The target was a DUF1236 domain-containing protein from an Alphaproteobacteria bacterium, and the binder was a nanobody. The site spanned short helices, a strand and neighbouring loops.

Target: MRAAFSLAGLALLLGPAQAQDTKLTIQPGHGKVIQEYVVTERVQPVTVTIPLEIGATIPDGLKLAPVPLGMVAKVPEVRNYEYFVAGSKVVFVEPYTRKILQIVQ

Starting nanobody: EVQLQESGGGLVQAGGSLRLSCAASGSPISGSDAGWYRQAPGKQREVVAVIFSDGSLFYVDSVKGRFTISRDNAKNTVYLQMNSLKPEDTAVYYCNVEYRIGEPKQEWGKGTLVTVSS

Predicted structure:
């Protein structure tokens, strides 16, 4: 069991429930950086059968990946999230609620 | 199997210094990107510093000039030197290594607690 950010973090201490993000704003120009990154790194797209829209919940069967360090360094606003690629879209997801926060195409 | 173990956390007064270590076993860290993240109580985890395989560096603005990430490939270890510590640096610090040989794979440590008292 090796979630990249496992908040299994848990351990932690039984801290209070963390507030969950509901919005992600991609800074100007960073959409292009994200798209170039997924092409250069040959990120494997997934096939999805659900409508992709902000606020939609990603089913447990669709595997999410943590945002890679190279993307975090160039686009730090996505650092806390998970993501997948579907067709030409890069979809960012809040890992605890599994709700889509933003779609970059 | 790759395992990462952080050490060096502890209680320190504001203005003090700590050096965190992240020892990797099971695979060399050379050729990989490595980073430190932190999570303070009640806050989201944030990236702190990254050292890339080519040696280039990234720091979040709040630590720039105070923290230094480094790597010793011979010891298979990533370090975070933290100087001029502030109470807002209090967090659990996690090491991350992203291996790119074969399929990309991220490995995380279990974290080490840093507490900075005022």
């Amino acid at each position: 069991m090796r979630a990249a950010f496992s908040l299994a973090g848990l351990a932690l201490l039984l801290g209070p429930a963390q507030a969950q993000d509901t919005k992600l704003t991609i800074q100007p120009g960073h959409g292009k950086v994200i798209q170039e990154y997924v092409v250069t790194e040959r990120v494997q797209p997934v096939t999805v059968t659900i409508p992709l829209e902000i606020g939609a919940t990603i089913p447990d069967g669709l595997k999410l990946a943590p945002v890679p360090l190279g993307m975090v360094a160039k686009v730090p606003e996505v650092r806390n999230y998970e993501y997948f690629v579907a067709g030409s879209k890069v979809v960012f997801v809040e890992p605890y609620t599994r709700k889509i926060l933003q779609i970059v195409q | 199997e790759v395992q990462l173990q952080e050490s060096g956390g502890g209680l320190v007064q504001a203005g003090g210094s700590l050096r965190l270590s992240c020892a990797a076993s099971g695979s060399p860290i050379s050729g990989s990107d490595a980073g430190w993240y932190r999570q303070a109580p009640g806050k989201q985890r944030e990236v702190v510093a990254v050292i890339f395989s080519d040696g280039s560096l990234f720091y979040v603005d709040s630590v720039k000039g105070r923290f230094t990430i480094s790597r010793d490939n011979a010891k298979n270890t990533v370090y975070l030197q933290m100087n001029s510590l502030k109470p807002e640096d209090t967090a659990v610090y996690y090491c991350n290594v992203e291996y790119r040989i074969g399929e990309p794979k991220q490995e995380w440590g279990k974290g080490t607690l840093v507490t900075v008292s005022s």

All structures and outcomes here came from computational predictions evaluated at the interface, not from experiments. Numbering is sequential along each chain, rather than by an antibody scheme. Each trial mutated the parent, meaning the best nanobody so far.

## Trial 1: CDR3

Pro104Leu was predicted to bind better and was kept. The starting design had no reliable docking position, whereas this one settled with Leu104 against target Pro68. Leucine's longer hydrophobic reach or freer backbone may have helped.

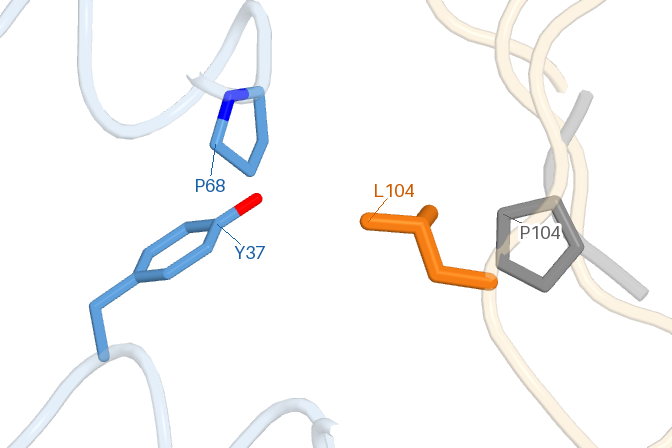
Pro104Leu near target Tyr37 and Pro68, with the old side chain gray, the new one orange and target residues blue. In every panel, a dashed line is a polar contact in that particular model; only those that persist from model to model count as bonds in the text.

## Trial 2: CDR3

Glu98Gln, Arg100Ile and Gln106Ser together were predicted to bind far more tightly, giving a new parent. Gln98 kept glutamate's hydrogen bond to the target's Leu69 backbone and added one to Val67, plausibly because an amide can donate as well as accept. Ile100 gave up a salt bridge to target Glu41, while Ser106 still rested on target Pro66. The nanobody repositioned, forming framework hydrogen bonds to target Arg79 and Asn80 but losing other contacts, so no single mutation could be credited.

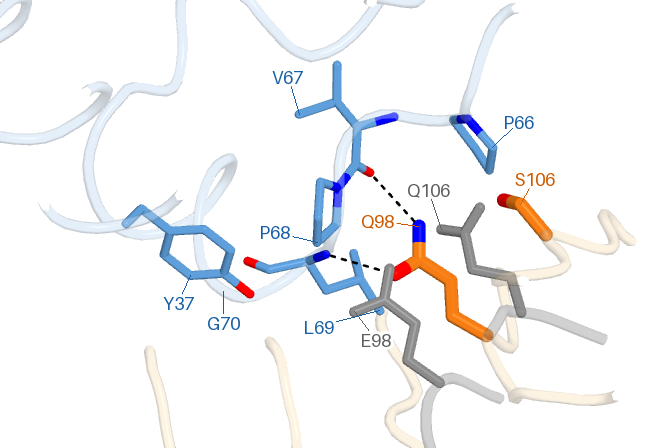
Glu98Gln and Gln106Ser beside target Pro66, Val67, Pro68 and Leu69.

## Trial 3: CDR1

With Gly35Leu, predicted binding became far weaker, and the parent stayed. Gly35 had only grazed target Leu69, and adding leucine left no dependable binding geometry. There may have been too little room in this parent.

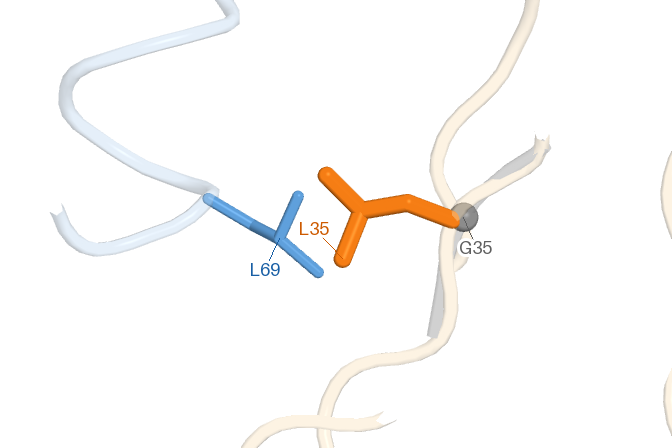
Gly35Leu, overlaid on the parent's pose, near target Leu69.

## Trial 4: CDR3

The reversion Ile100Arg was predicted to bind more tightly and was carried forward. Isoleucine had made no lasting contact, while arginine restored the salt bridge to target Glu41 as the pose adjusted. The gain in trial 2 had therefore probably come despite Ile100.

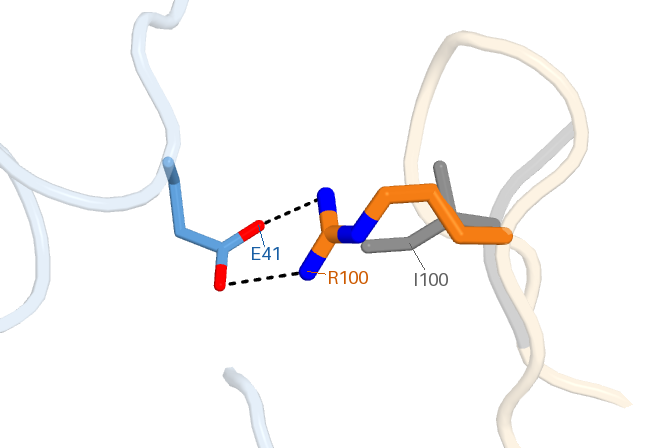
Ile100Arg and target Glu41, with the parent overlaid on the new pose.

## Trial 5: CDR1

Asp33Gly with Gly35Ile was predicted to bind much worse and was discarded. Asp33 had lain against target Leu69, and the variant could not be placed reliably. Losing that contact, crowding position 35, or both could have been responsible.

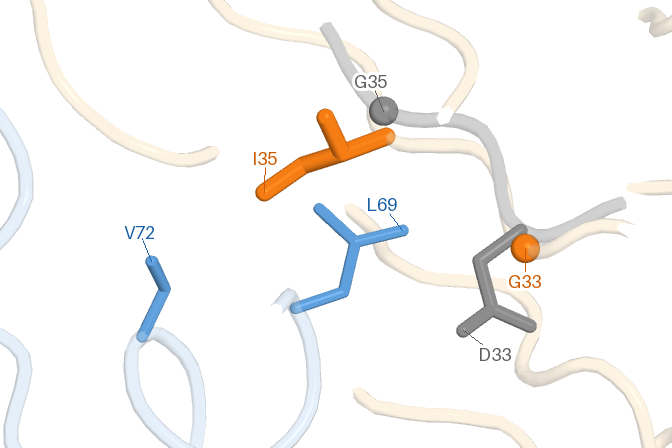
Asp33Gly and Gly35Ile near target Leu69 and Val72.

## Trial 6: CDR2

Val50Trp plus Phe52Val gave much weaker predicted binding and was dropped. Trp50 reached target Leu69 and Val72, but Val52 merely brushed Ala73, where phenylalanine had covered Leu69 and Gly70. In the altered pose, binder Gln98 lost its bond to target Val67, and binder Arg100 approached the like-charged target Arg42.

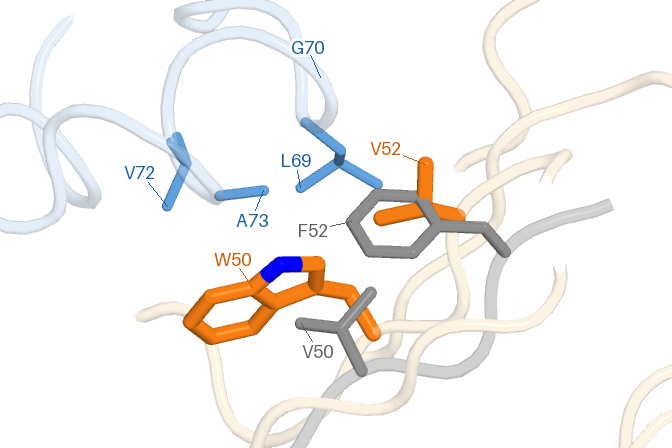
Val50Trp and Phe52Val beside target Leu69, Gly70, Val72 and Ala73.

## Trial 7: CDR2

Val50Gly alone was predicted to bind far worse, so the parent remained. Glycine gave up most of valine's contact with target Leu69, probably leaving a gap. The binder moved, separating its Asp33 from target Leu69, its Val47 from Val72 and its Gln98 from the Val67 backbone.

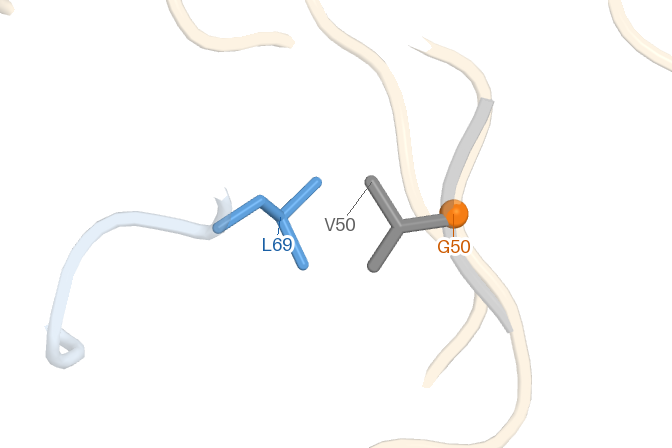
Val50Gly near target Leu69, with the parent overlaid on the new pose.

## Trial 8: CDR1 and CDR2

Combining Gly35Leu and Val50Gly produced a design predicted to bind better, which became the parent. Leu35 now pressed against target Leu69 in place of Val50. After the binder resettled, its Phe58 met Leu69 and its Val60 met target Arg79, although its Tyr37 and Gln98 side chains left Leu69.

Each mutation alone had been strongly unfavorable. The likely explanation was shared space: side chains at both positions crowded it, while two glycines left it hollow.

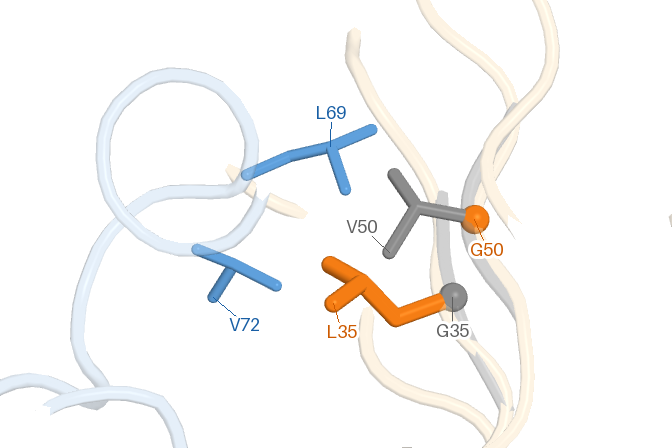
Gly35Leu and Val50Gly near target Leu69 and Val72, with the parent overlaid on the new pose.

## Trial 9: CDR2 and CDR3

Ile51Trp with Glu103Tyr was predicted to bind far more weakly and was rejected. Position 51 remained marginal to target Leu69, while position 103 traded a glancing contact with target Tyr83 for a closer one with target Gln44. The pose changed, but these contacts did not explain the loss.

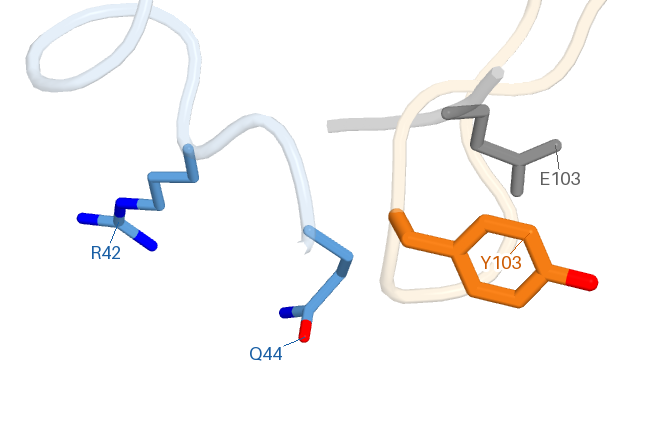
Glu103Tyr near target Arg42 and Gln44.

## Trial 10: CDR3

Leu104Ile left predicted binding essentially unchanged, and leucine stayed. Leu104 had rested on target Ala65 and Tyr83, whereas isoleucine met Val43, apparently an even exchange of hydrophobic contacts.

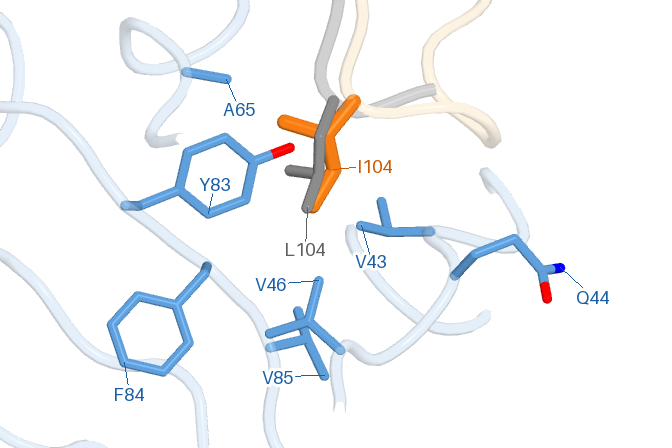
Leu104Ile among target Val43, Ala65, Tyr83 and Phe84.

## Trial 11: CDR3

Gln98Phe was predicted to bind much worse and was not kept. The ring lay along target Pro66, Val67 and Pro68 but could not replace glutamine's hydrogen bond to the Leu69 backbone. The binder also shifted, pulling its Val60 off target Arg79. This stretch of exposed backbone seemed to need a polar partner.

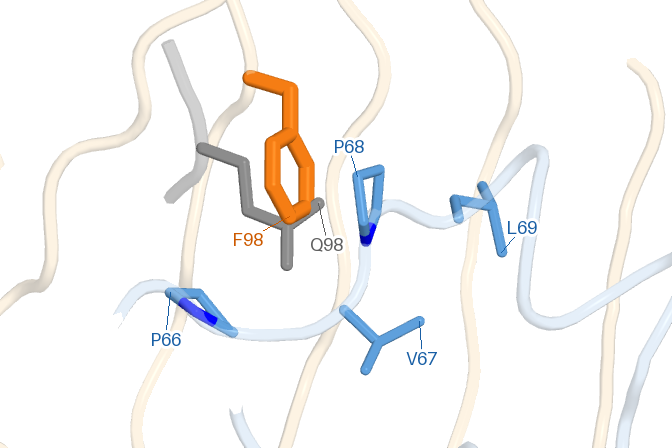
Gln98Phe beside target Pro66, Val67, Pro68 and Leu69.

## Trial 12: CDR1 and CDR3

Asp33Asn, Leu104Ile and Ser106Gly together weakened predicted binding and were discarded. Asn33 still contacted target Leu69, Ile104 met Ala65 and Pro66, and Gly106 lost serine's light touch on Pro66. Since Leu104Ile alone had been neutral, the other mutations were likelier causes.

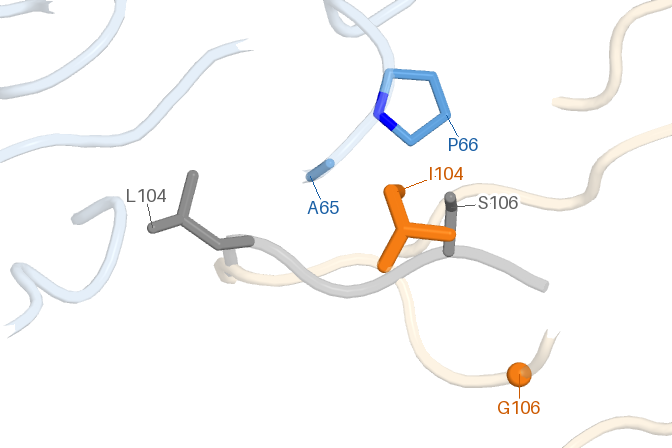
Leu104Ile and Ser106Gly near target Ala65 and Pro66, with the parent overlaid on the new pose.

## Trial 13: CDR3

Leu104Val was predicted to bind about as well as the parent, which was retained. The pose moved, and the shorter valine held no steady target contact. Leucine's contacts with target Ala65 and Tyr83 had apparently contributed little.

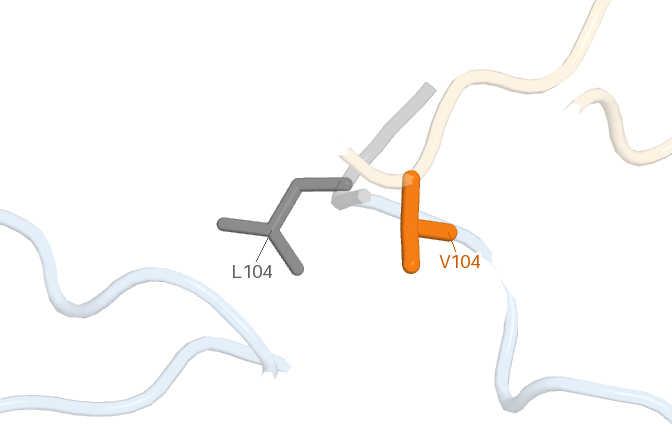
Leu104Val, with the parent overlaid on the new pose and no target residue close enough to draw.

## Trial 14: CDR2 and CDR3

Phe52Thr with Ser106Gly was predicted to bind more weakly and was dropped. Threonine only skimmed target Leu69, where the ring had covered Leu69 and Gly70, and Gly106 again lost target Pro66. Binder Val60 left target Arg79 as the pose moved. Losing the ring was a plausible cause, though Ser106Gly had also featured in trial 12.

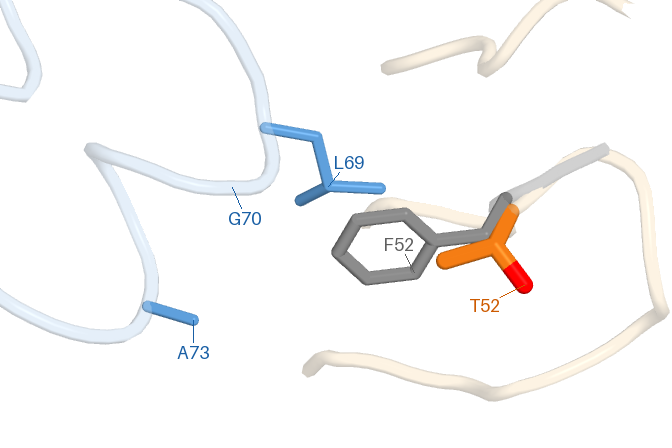
Phe52Thr near target Leu69, Gly70 and Ala73.

## Trial 15: CDR1 and CDR3

For Leu35Gly, Gln98Glu and Lys105Arg, predicted binding was far worse, and the parent stood. Glycines again occupied both 35 and 50, probably reopening the gap beside target Leu69. Glu98 kept the bond to Leu69's backbone, and Arg105 avoided lysine's close approach to the like-charged target Lys63. However, the shifted binder lost its Asp33 contact with Leu69, its Arg45 salt bridge to target Glu82 and its Val47 backbone bond to target Asn80.

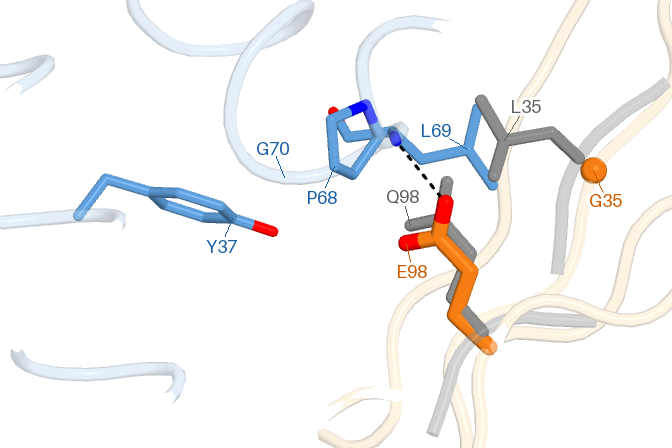
Leu35Gly and Gln98Glu near target Pro68, Leu69 and Gly70, with the parent overlaid on the new pose.

## Trial 16: CDR1 and CDR3

Leu35Tyr, Ile101Asp and Gly102Leu were predicted to bind much more weakly and were rejected. No convincing complex emerged. Tyrosine may have overfilled leucine's space beside target Leu69, or Leu102 may have crowded target Val43 and Gln44, which glycine had only brushed. Ile101 had no steady contact to lose.

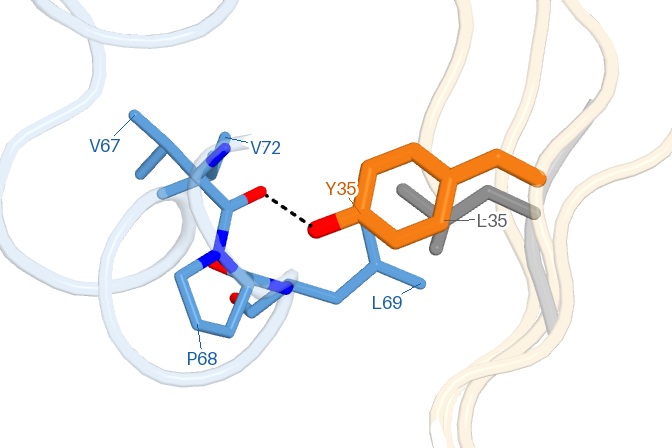
Leu35Tyr near target Val67, Pro68, Leu69 and Val72.

## Trial 17: CDR1 and CDR3

Ala34Gln with Leu104Met was predicted to bind more tightly and was kept. Position 34 remained peripheral to target Leu69. Met104 reached target Val43, Lys63, Leu64, Ala65 and Phe84, where leucine had met Ala65 and Tyr83. Binder Ile101 also settled on target Glu41 and Pro68, and the binder's Glu103 backbone hydrogen-bonded to target Lys63. Methionine's long, flexible chain probably suited this patch, although the mutation was never tested alone.

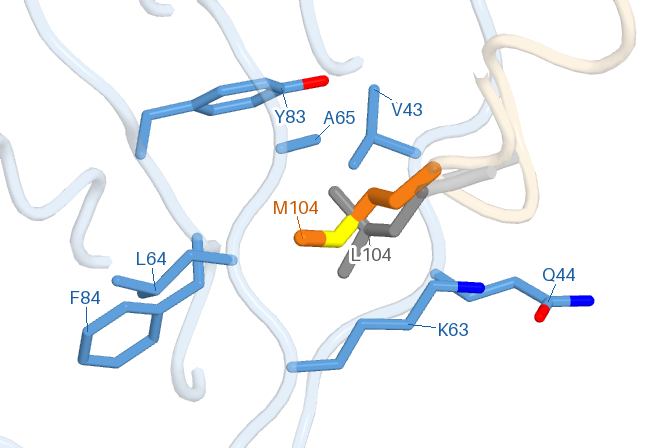
Leu104Met among target Val43, Lys63, Leu64, Ala65, Tyr83 and Phe84.

## What the target wants

The trial 17 design was the best overall, with a confidently modelled interface and far better predicted binding than the start.

Final nanobody: EVQLQESGGGLVQAGGSLRLSCAASGSPISGSDQLWYRQAPGKQREVVAGIFSDGSLFYVDSVKGRFTISRDNAKNTVYLQMNSLKPEDTAVYYCNVQYRIGEMKSEWGKGTLVTVSS

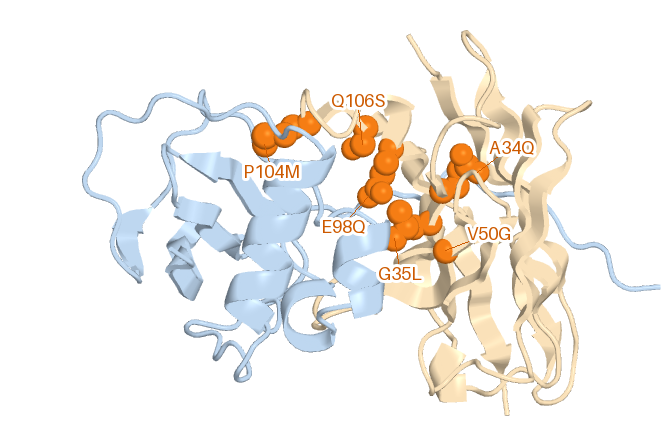
The final complex, with the target pale blue, the binder pale orange and side chains differing from the start as orange spheres.

The predictions favored enclosing target Leu69 with binder Asp33, Leu35, Phe52 and Phe58, with Gly50 apparently making room for Leu35. In CDR3 they favored a hydrogen-bonding glutamine at 98, facing the target's Val67 and Leu69 backbone, and a long hydrophobic side chain at 104, with methionine reaching the most target surface. Arginine beat isoleucine at 100, although its salt bridge was not among the final contacts.

The framework held the other side, with binder Arg45 paired to target Glu82, binder Gln44 bonded to target Asp21, and binder Val47 and Val60 against target Arg79.

The predictions disfavored filling both 35 and 50, emptying both, or placing phenylalanine at 98. Shrinking Phe52 or removing Ser106 also looked unfavorable, though both were seen only alongside other mutations.